User: I have a minibinder designed against a cyclic nucleotide-binding protein from Alphaproteobacteria.

Target sequence: MDFEGQIEAIRAIFRCDRQPAESLARVLMPQRLFAKDILARQGEPSYNCWLVIEGALRVETYGLEGQRQQVAQHGPGEFFGAYPTASVHRAEISALFDCQLLCAEAGKIAELVAGDVQIAAGMARLLARQLDRALDRMVTRITYSAAGRVYAELVALADGRDRIVPSPRVTMLALGANTTRETASRAIATLIRRGIISRDDEQLIIHAPRMLAELIC

Starting binder: MSEDLEDRLFDLKARLEDIIERLENGGRLTDDDVEFLEEVARLMSVITGSSFSDDELERLLEEVI

How does it sit?

Model: The structures and outcomes here, including any statement about binding, come from computation, not experiment. The binder has three helices. Along the first, Leu9, Leu16, Ile20 and Leu23 lie against a helical stretch of the target from Val117 to Met138, while Lys13 and Glu24 form salt bridges with target Asp132 and Arg125. The second covers target Ala120, Leu127 and Leu131 and reaches the loop residues Tyr83, Pro84 and Arg90. The third contributes Leu57, against target Met138.

User: What happens with isoleucine in place of both Leu9 and Leu29?

Model: The mutant ranks about level with the start, which remains the running best. In the first helix, Ile9 keeps target Leu135 and Met138 and adds Leu131. In the following loop, Ile29 keeps target Ala120 but loses Ala114. Both swaps preserve size and hydrophobicity, which may explain the tolerance.

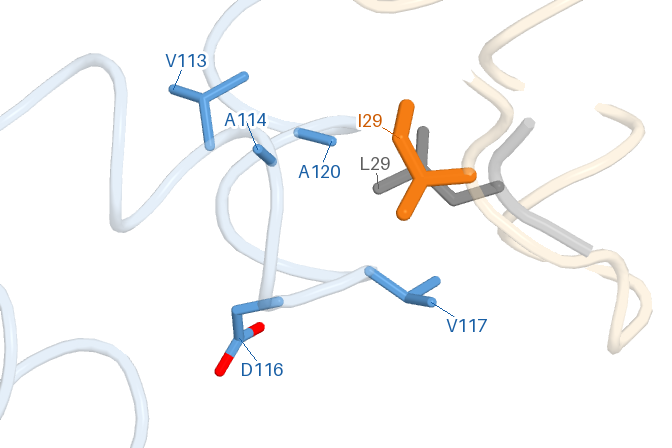
Isoleucine in place of Leu29 near target Ala114 and Ala120, with the old side chain gray, the new one orange and target residues blue. Dashes in these pictures mark polar contacts in a single prediction; the description keeps to bonds found in a majority of the models.

User: And alanine in place of Glu6, in the first helix?

Model: The ranking is essentially unchanged. Glu6 only grazes target Val139, and alanine makes no lasting contact, so there seems little to lose.

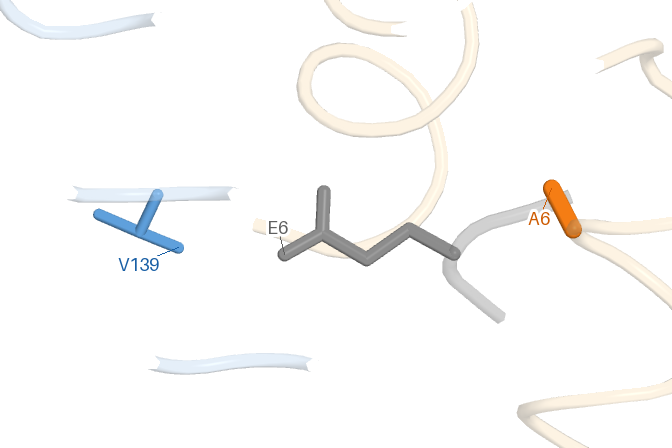
Alanine in place of Glu6, near target Val139.

User: What about tryptophan in place of Leu16, with glutamine in place of Arg42?

Model: That pair is strongly disfavored by the calculation, which yields no reliable placement of the binder. Leu16 normally nestles against target Ala124, Leu127 and Ala128, while Arg42, in the second helix, just brushes target Tyr83. A bulky ring crowding that close fit is the likelier cause, though the swaps are not separated.

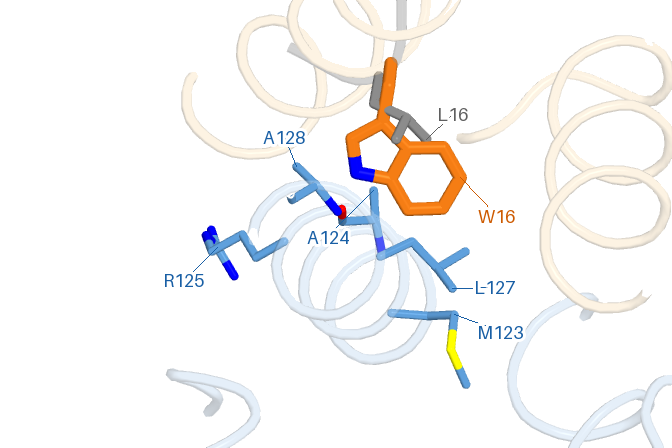
Tryptophan in place of Leu16, laid onto the earlier design's pose near target Ala124, Leu127 and Ala128.

User: Suppose the second helix has proline in place of Met44 and leucine in place of Ile47.

Model: It ranks much the same. Pro44 gives up methionine's contacts with target Gln130 and Leu131, and Leu47 leaves target Met138 to skim Leu131 and Ala134. The binder also repositions, its Ser45 hydrogen bonding to target His74 and its Asp54 pairing with target Arg141. Those gains may offset the losses, but the running best stays.

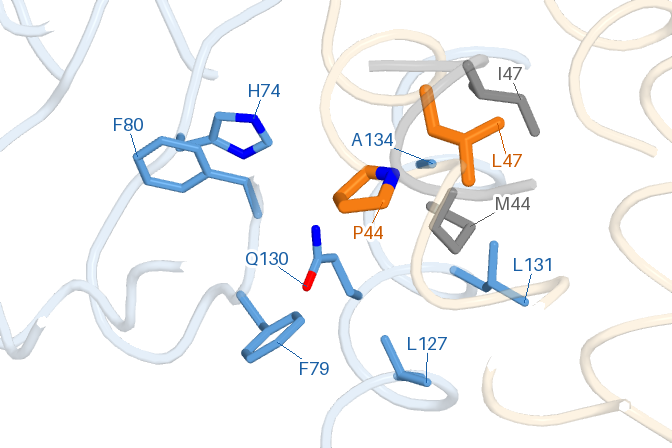
Proline in place of Met44 and leucine in place of Ile47, near target Gln130, Leu131 and Ala134.

User: How about arginine in place of Leu16, plus glycine in place of Ser45?

Model: This mutant ranks far lower. Arg16 keeps target Ala128 but loses Ala124 and Leu127, and it pairs with target Asp132 while binder Lys13 loses that bridge. Position 45 merely trades a faint contact with target Gly81 for one with Arg90. A charge probably suits the hydrophobic patch poorly, though glycine could also loosen the second helix.

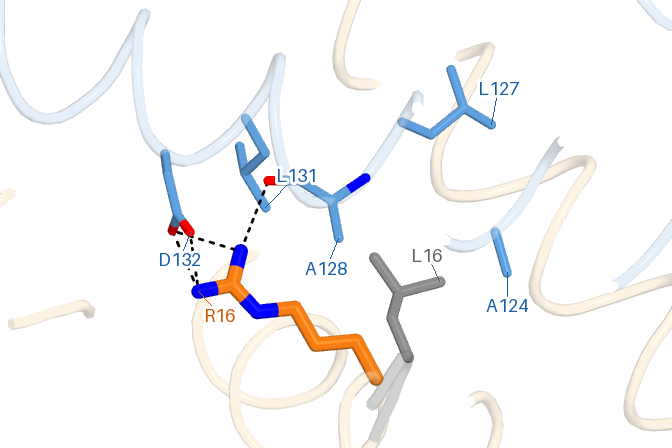
Arginine in place of Leu16, near target Ala128 and Asp132.

User: What does tyrosine in place of Phe10 do?

Model: It is favored by the calculation and becomes the running best. Phe10, in the first helix, has no consistent contact, whereas Tyr10 rests against target Leu135. Binder Leu9 loses target Met138, and Thr48 slips from target His74. The new ring contact plausibly helps, though the contacts do not show why a hydroxyl brings it about.

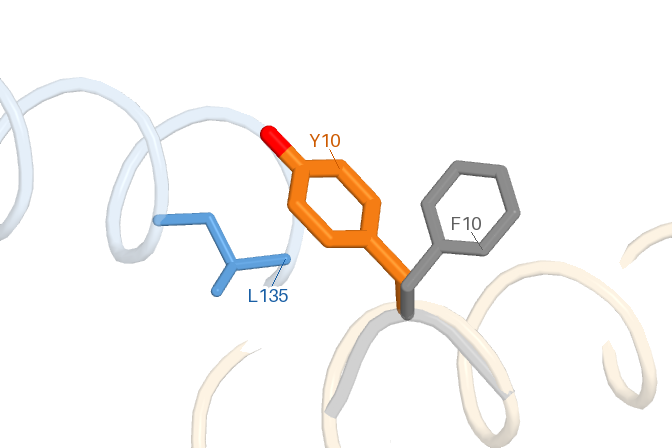
Tyrosine in place of Phe10, beside target Leu135.

User: With Tyr10 kept, what about asparagine in place of Met44?

Model: That ranks lower, so methionine stays. Asn44 meets target Leu127 instead of Gln130 and Leu131, and binder Met1 and Ile47 lose target Met138, although Leu5 and Leu9 pick it up. A polar amide may sit badly among leucines. The proline mutant loses methionine's contacts without this penalty, so their loss alone seems an incomplete explanation.

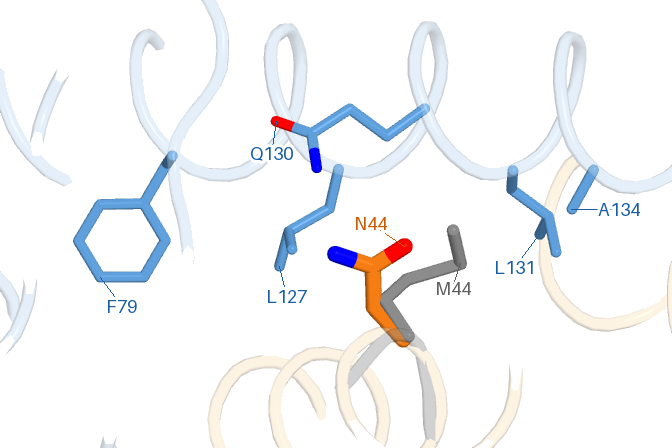
Asparagine in place of Met44, near target Leu127, Gln130 and Leu131.

User: And isoleucine in place of Leu16?

Model: The calculation has no clear preference. Ile16 holds target Ala124 and Ala128 while letting go of Leu127. A hydrophobic side chain of leucine's size appears sufficient here.

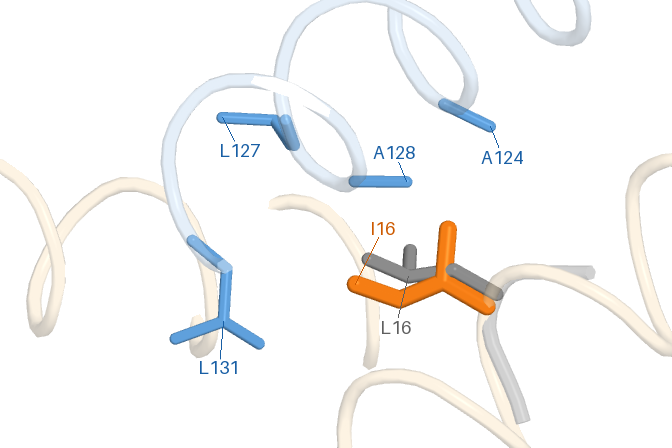
Isoleucine in place of Leu16, near target Ala124, Leu127 and Ala128.

User: How does tyrosine in place of Leu29 fare?

Model: It ranks about even, and leucine is retained. Tyr29 keeps target Ala114 and Ala120, adds Val113 and Val117, and hydrogen bonds to the Val113 backbone. The loop apparently has room for a ring, but the contacts do not explain why these additions bring no gain.

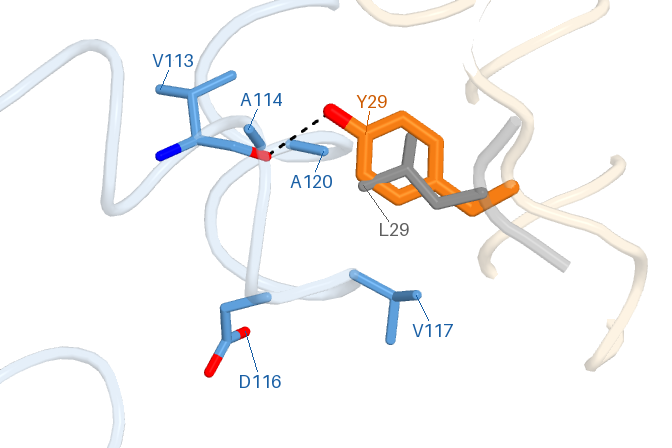
Tyrosine in place of Leu29, near target Val113, Ala114, Val117 and Ala120.

User: What about isoleucine in place of Leu37 and glutamate in place of Thr48, both in the second helix?

Model: Together they leave the ranking about where it is. Ile37 adds target Met123 to Ala120 and Ala124. Glu48 lies more fully against target Ala72 and His74 than threonine does, but brings its negative charge near target Glu78. Repulsion could be cancelling the extra packing.

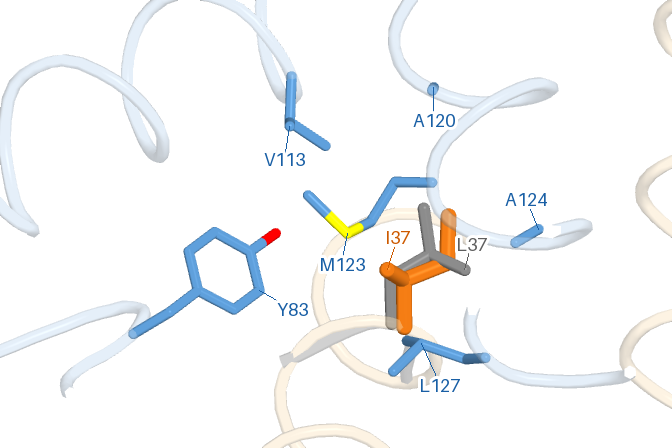
Isoleucine in place of Leu37, near target Ala120, Met123 and Ala124.

User: And glutamate in place of Lys13, with alanine in place of Leu37?

Model: The mutant is neither favored nor disfavored. Glu13 touches target Leu131 and Asp132, replacing a salt bridge with two neighboring negative charges. Ala37 loses target Ala120 and Ala124 and scarcely reaches Leu127. Both look costly, so I infer that neither the bridge nor leucine's bulk is essential.

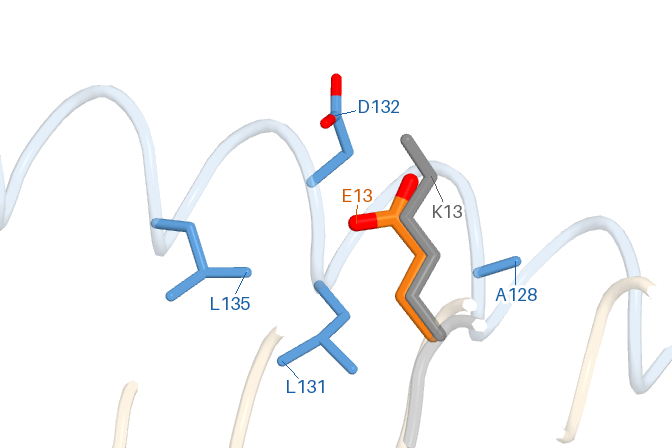
Glutamate in place of Lys13, near target Leu131 and Asp132.

User: What happens with glutamine in place of Glu38?

Model: There is no real change in rank. Both side chains lie against target Tyr83 and Pro84 from the second helix, suggesting that shape matters more there than charge.

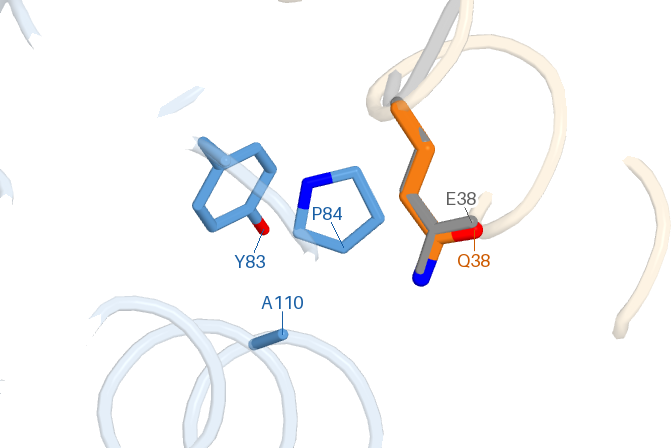
Glutamine in place of Glu38, beside target Tyr83 and Pro84.

User: And tryptophan in place of Ser50, in the loop after the second helix?

Model: It is disfavored by the calculation, so it is dropped. Serine sits against target Arg90, whereas tryptophan only brushes Arg90 and Val71. The large ring probably cannot settle where a small residue fits.

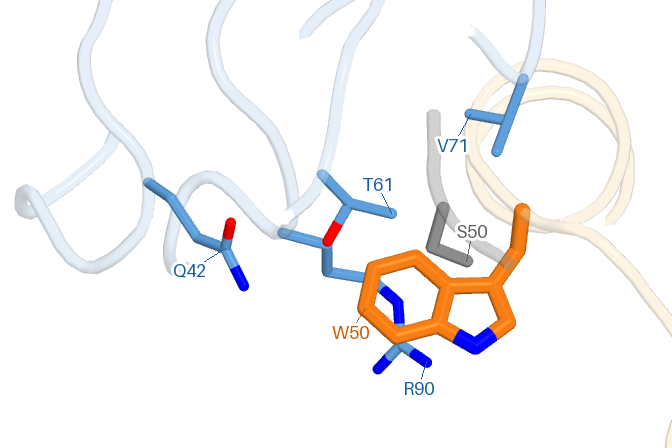
Tryptophan in place of Ser50, near target Val71 and Arg90.

User: How about leucine in place of Lys13, with glycine in place of Ser50?

Model: This mutant ranks higher, and both swaps join Tyr10 in the running best. Leu13 gives up the salt bridge but lies against target Ala128 and Asp132. Gly50 lightly touches target Val59, Thr61, Val71, Arg90 and Ala91, while binder Val46 gains contact with Arg90 and the Ser51 backbone hydrogen bonds to it. Leucine may extend the hydrophobic face and glycine may let the loop settle closer, but neither can be credited alone.

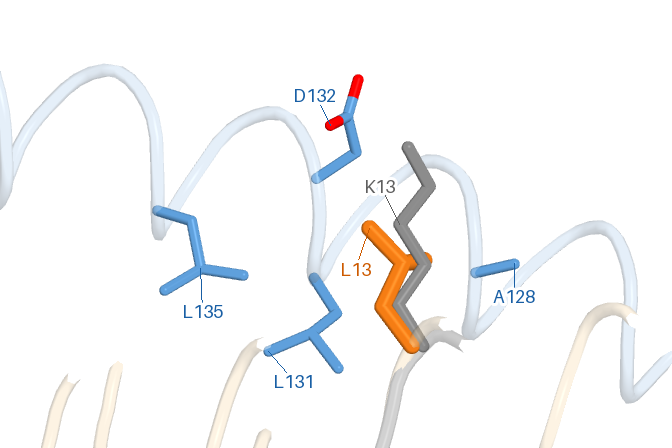
Leucine in place of Lys13, near target Ala128 and Asp132.

User: On that design, what does asparagine in place of Ser51 do?

Model: The two rank about equally. Asn51 adds contact with target Thr61 and keeps the hydrogen bond to Arg90. That bond uses the binder's backbone, which presumably makes the side chain less important.

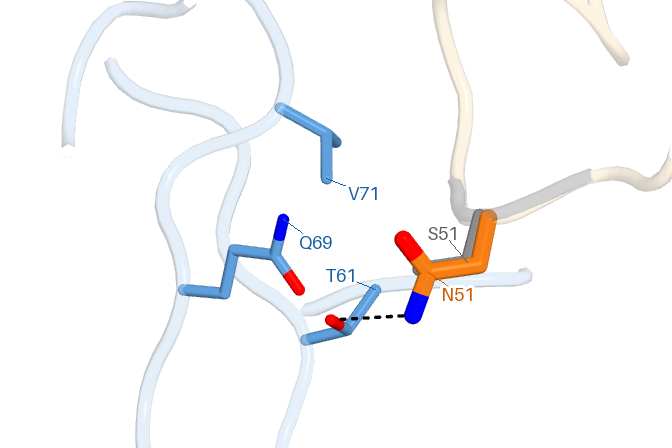
Asparagine in place of Ser51, near target Thr61.

User: And glutamate in place of Thr48 by itself?

Model: The ranking holds roughly steady. Glu48 firms up threonine's light contacts with target Ala72 and His74 and hydrogen bonds to Gln130. However, it approaches the negative target Glu78, and binder Val46 loses target Arg90, so the effects may balance.

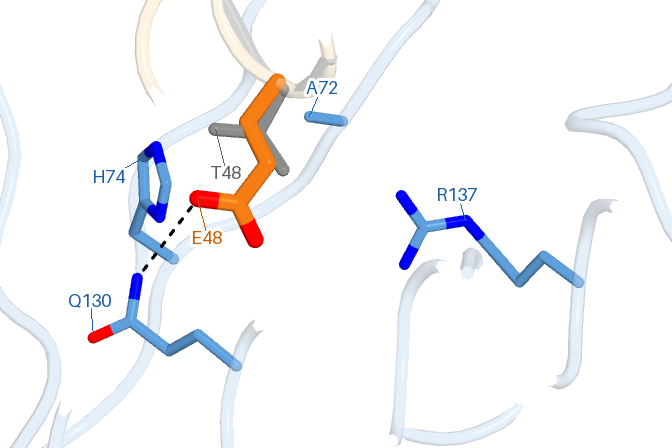
Glutamate in place of Thr48, near target Ala72, His74 and Gln130.

User: What about alanine in place of Ile20?

Model: It comes out about level with the running best. Ala20 keeps target Arg125 but loses Ala124, and binder Leu37 loses target Leu127. The surrounding leucines may supply enough packing without it.

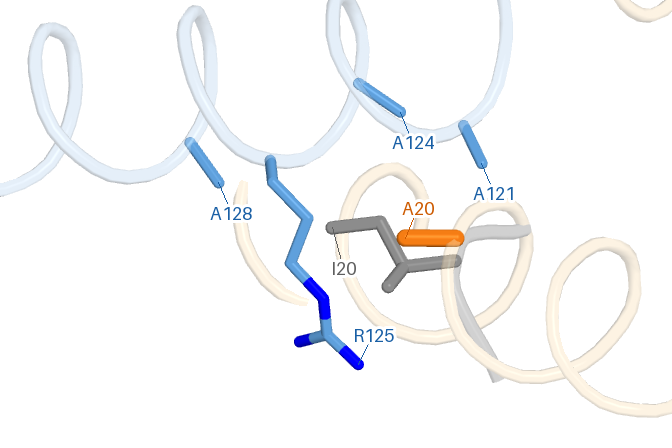
Alanine in place of Ile20, near target Ala124 and Arg125.

User: And isoleucine in place of Leu37 by itself?

Model: The calculation favors neither. Ile37 keeps target Ala120 and Ala124 and exchanges Leu127 for Met123. One hydrophobic contact seems as useful as the other, and leucine stays.

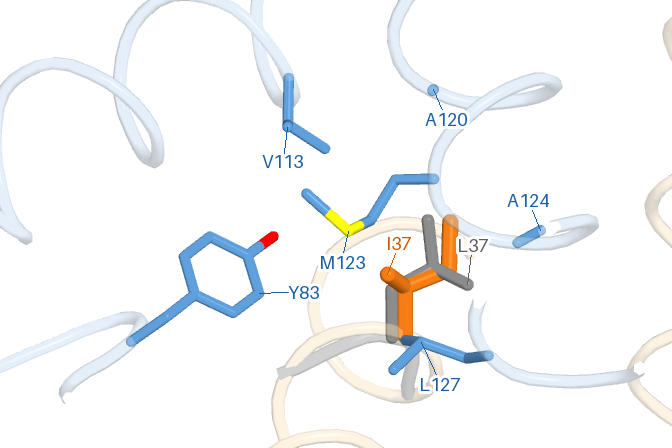
Isoleucine in place of Leu37, near target Ala120, Met123, Ala124 and Leu127.

User: Which design is best overall?

Model: The one carrying Tyr10, Leu13 and Gly50. It ranks far higher than the start, and its interface is predicted with confidence.

Final binder: MSEDLEDRLYDLLARLEDIIERLENGGRLTDDDVEFLEEVARLMSVITGGSFSDDELERLLEEVI

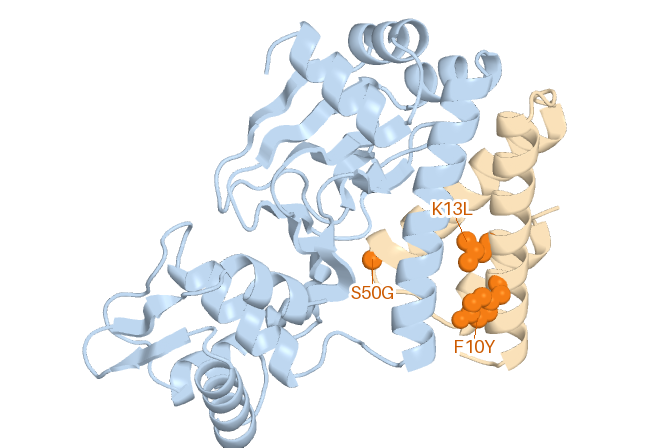
The whole final complex, with the target pale blue, the binder pale orange and side chains that differ from the start as orange spheres.

User: What does this target want from a binder?

Model: The predictions favor a hydrophobic face along the target's helical stretch. Binder position 16, against target Ala124 and Ala128, appears to need a medium aliphatic side chain, leucine or isoleucine. Tyrosine is favored at 10, against target Leu135, and methionine over asparagine at 44, beside target Leu131. Leucine at 13 and glycine at 50 are favored as a pair, with the binder's loop backbone bonding to target Arg90.

Binder Leu23, Val40, Ala41 and the salt bridge from Glu24 to target Arg125 also carry the modelled interface, though their requirements are untested. Positions 20, 29, 37, 38, 48 and 51 tolerate the swaps tried, and extra contacts there do not raise the ranking. The predictions argue against a polar amide at 44, a bulky ring at 50 and, judging from paired swaps, a bulky ring or positive charge at 16.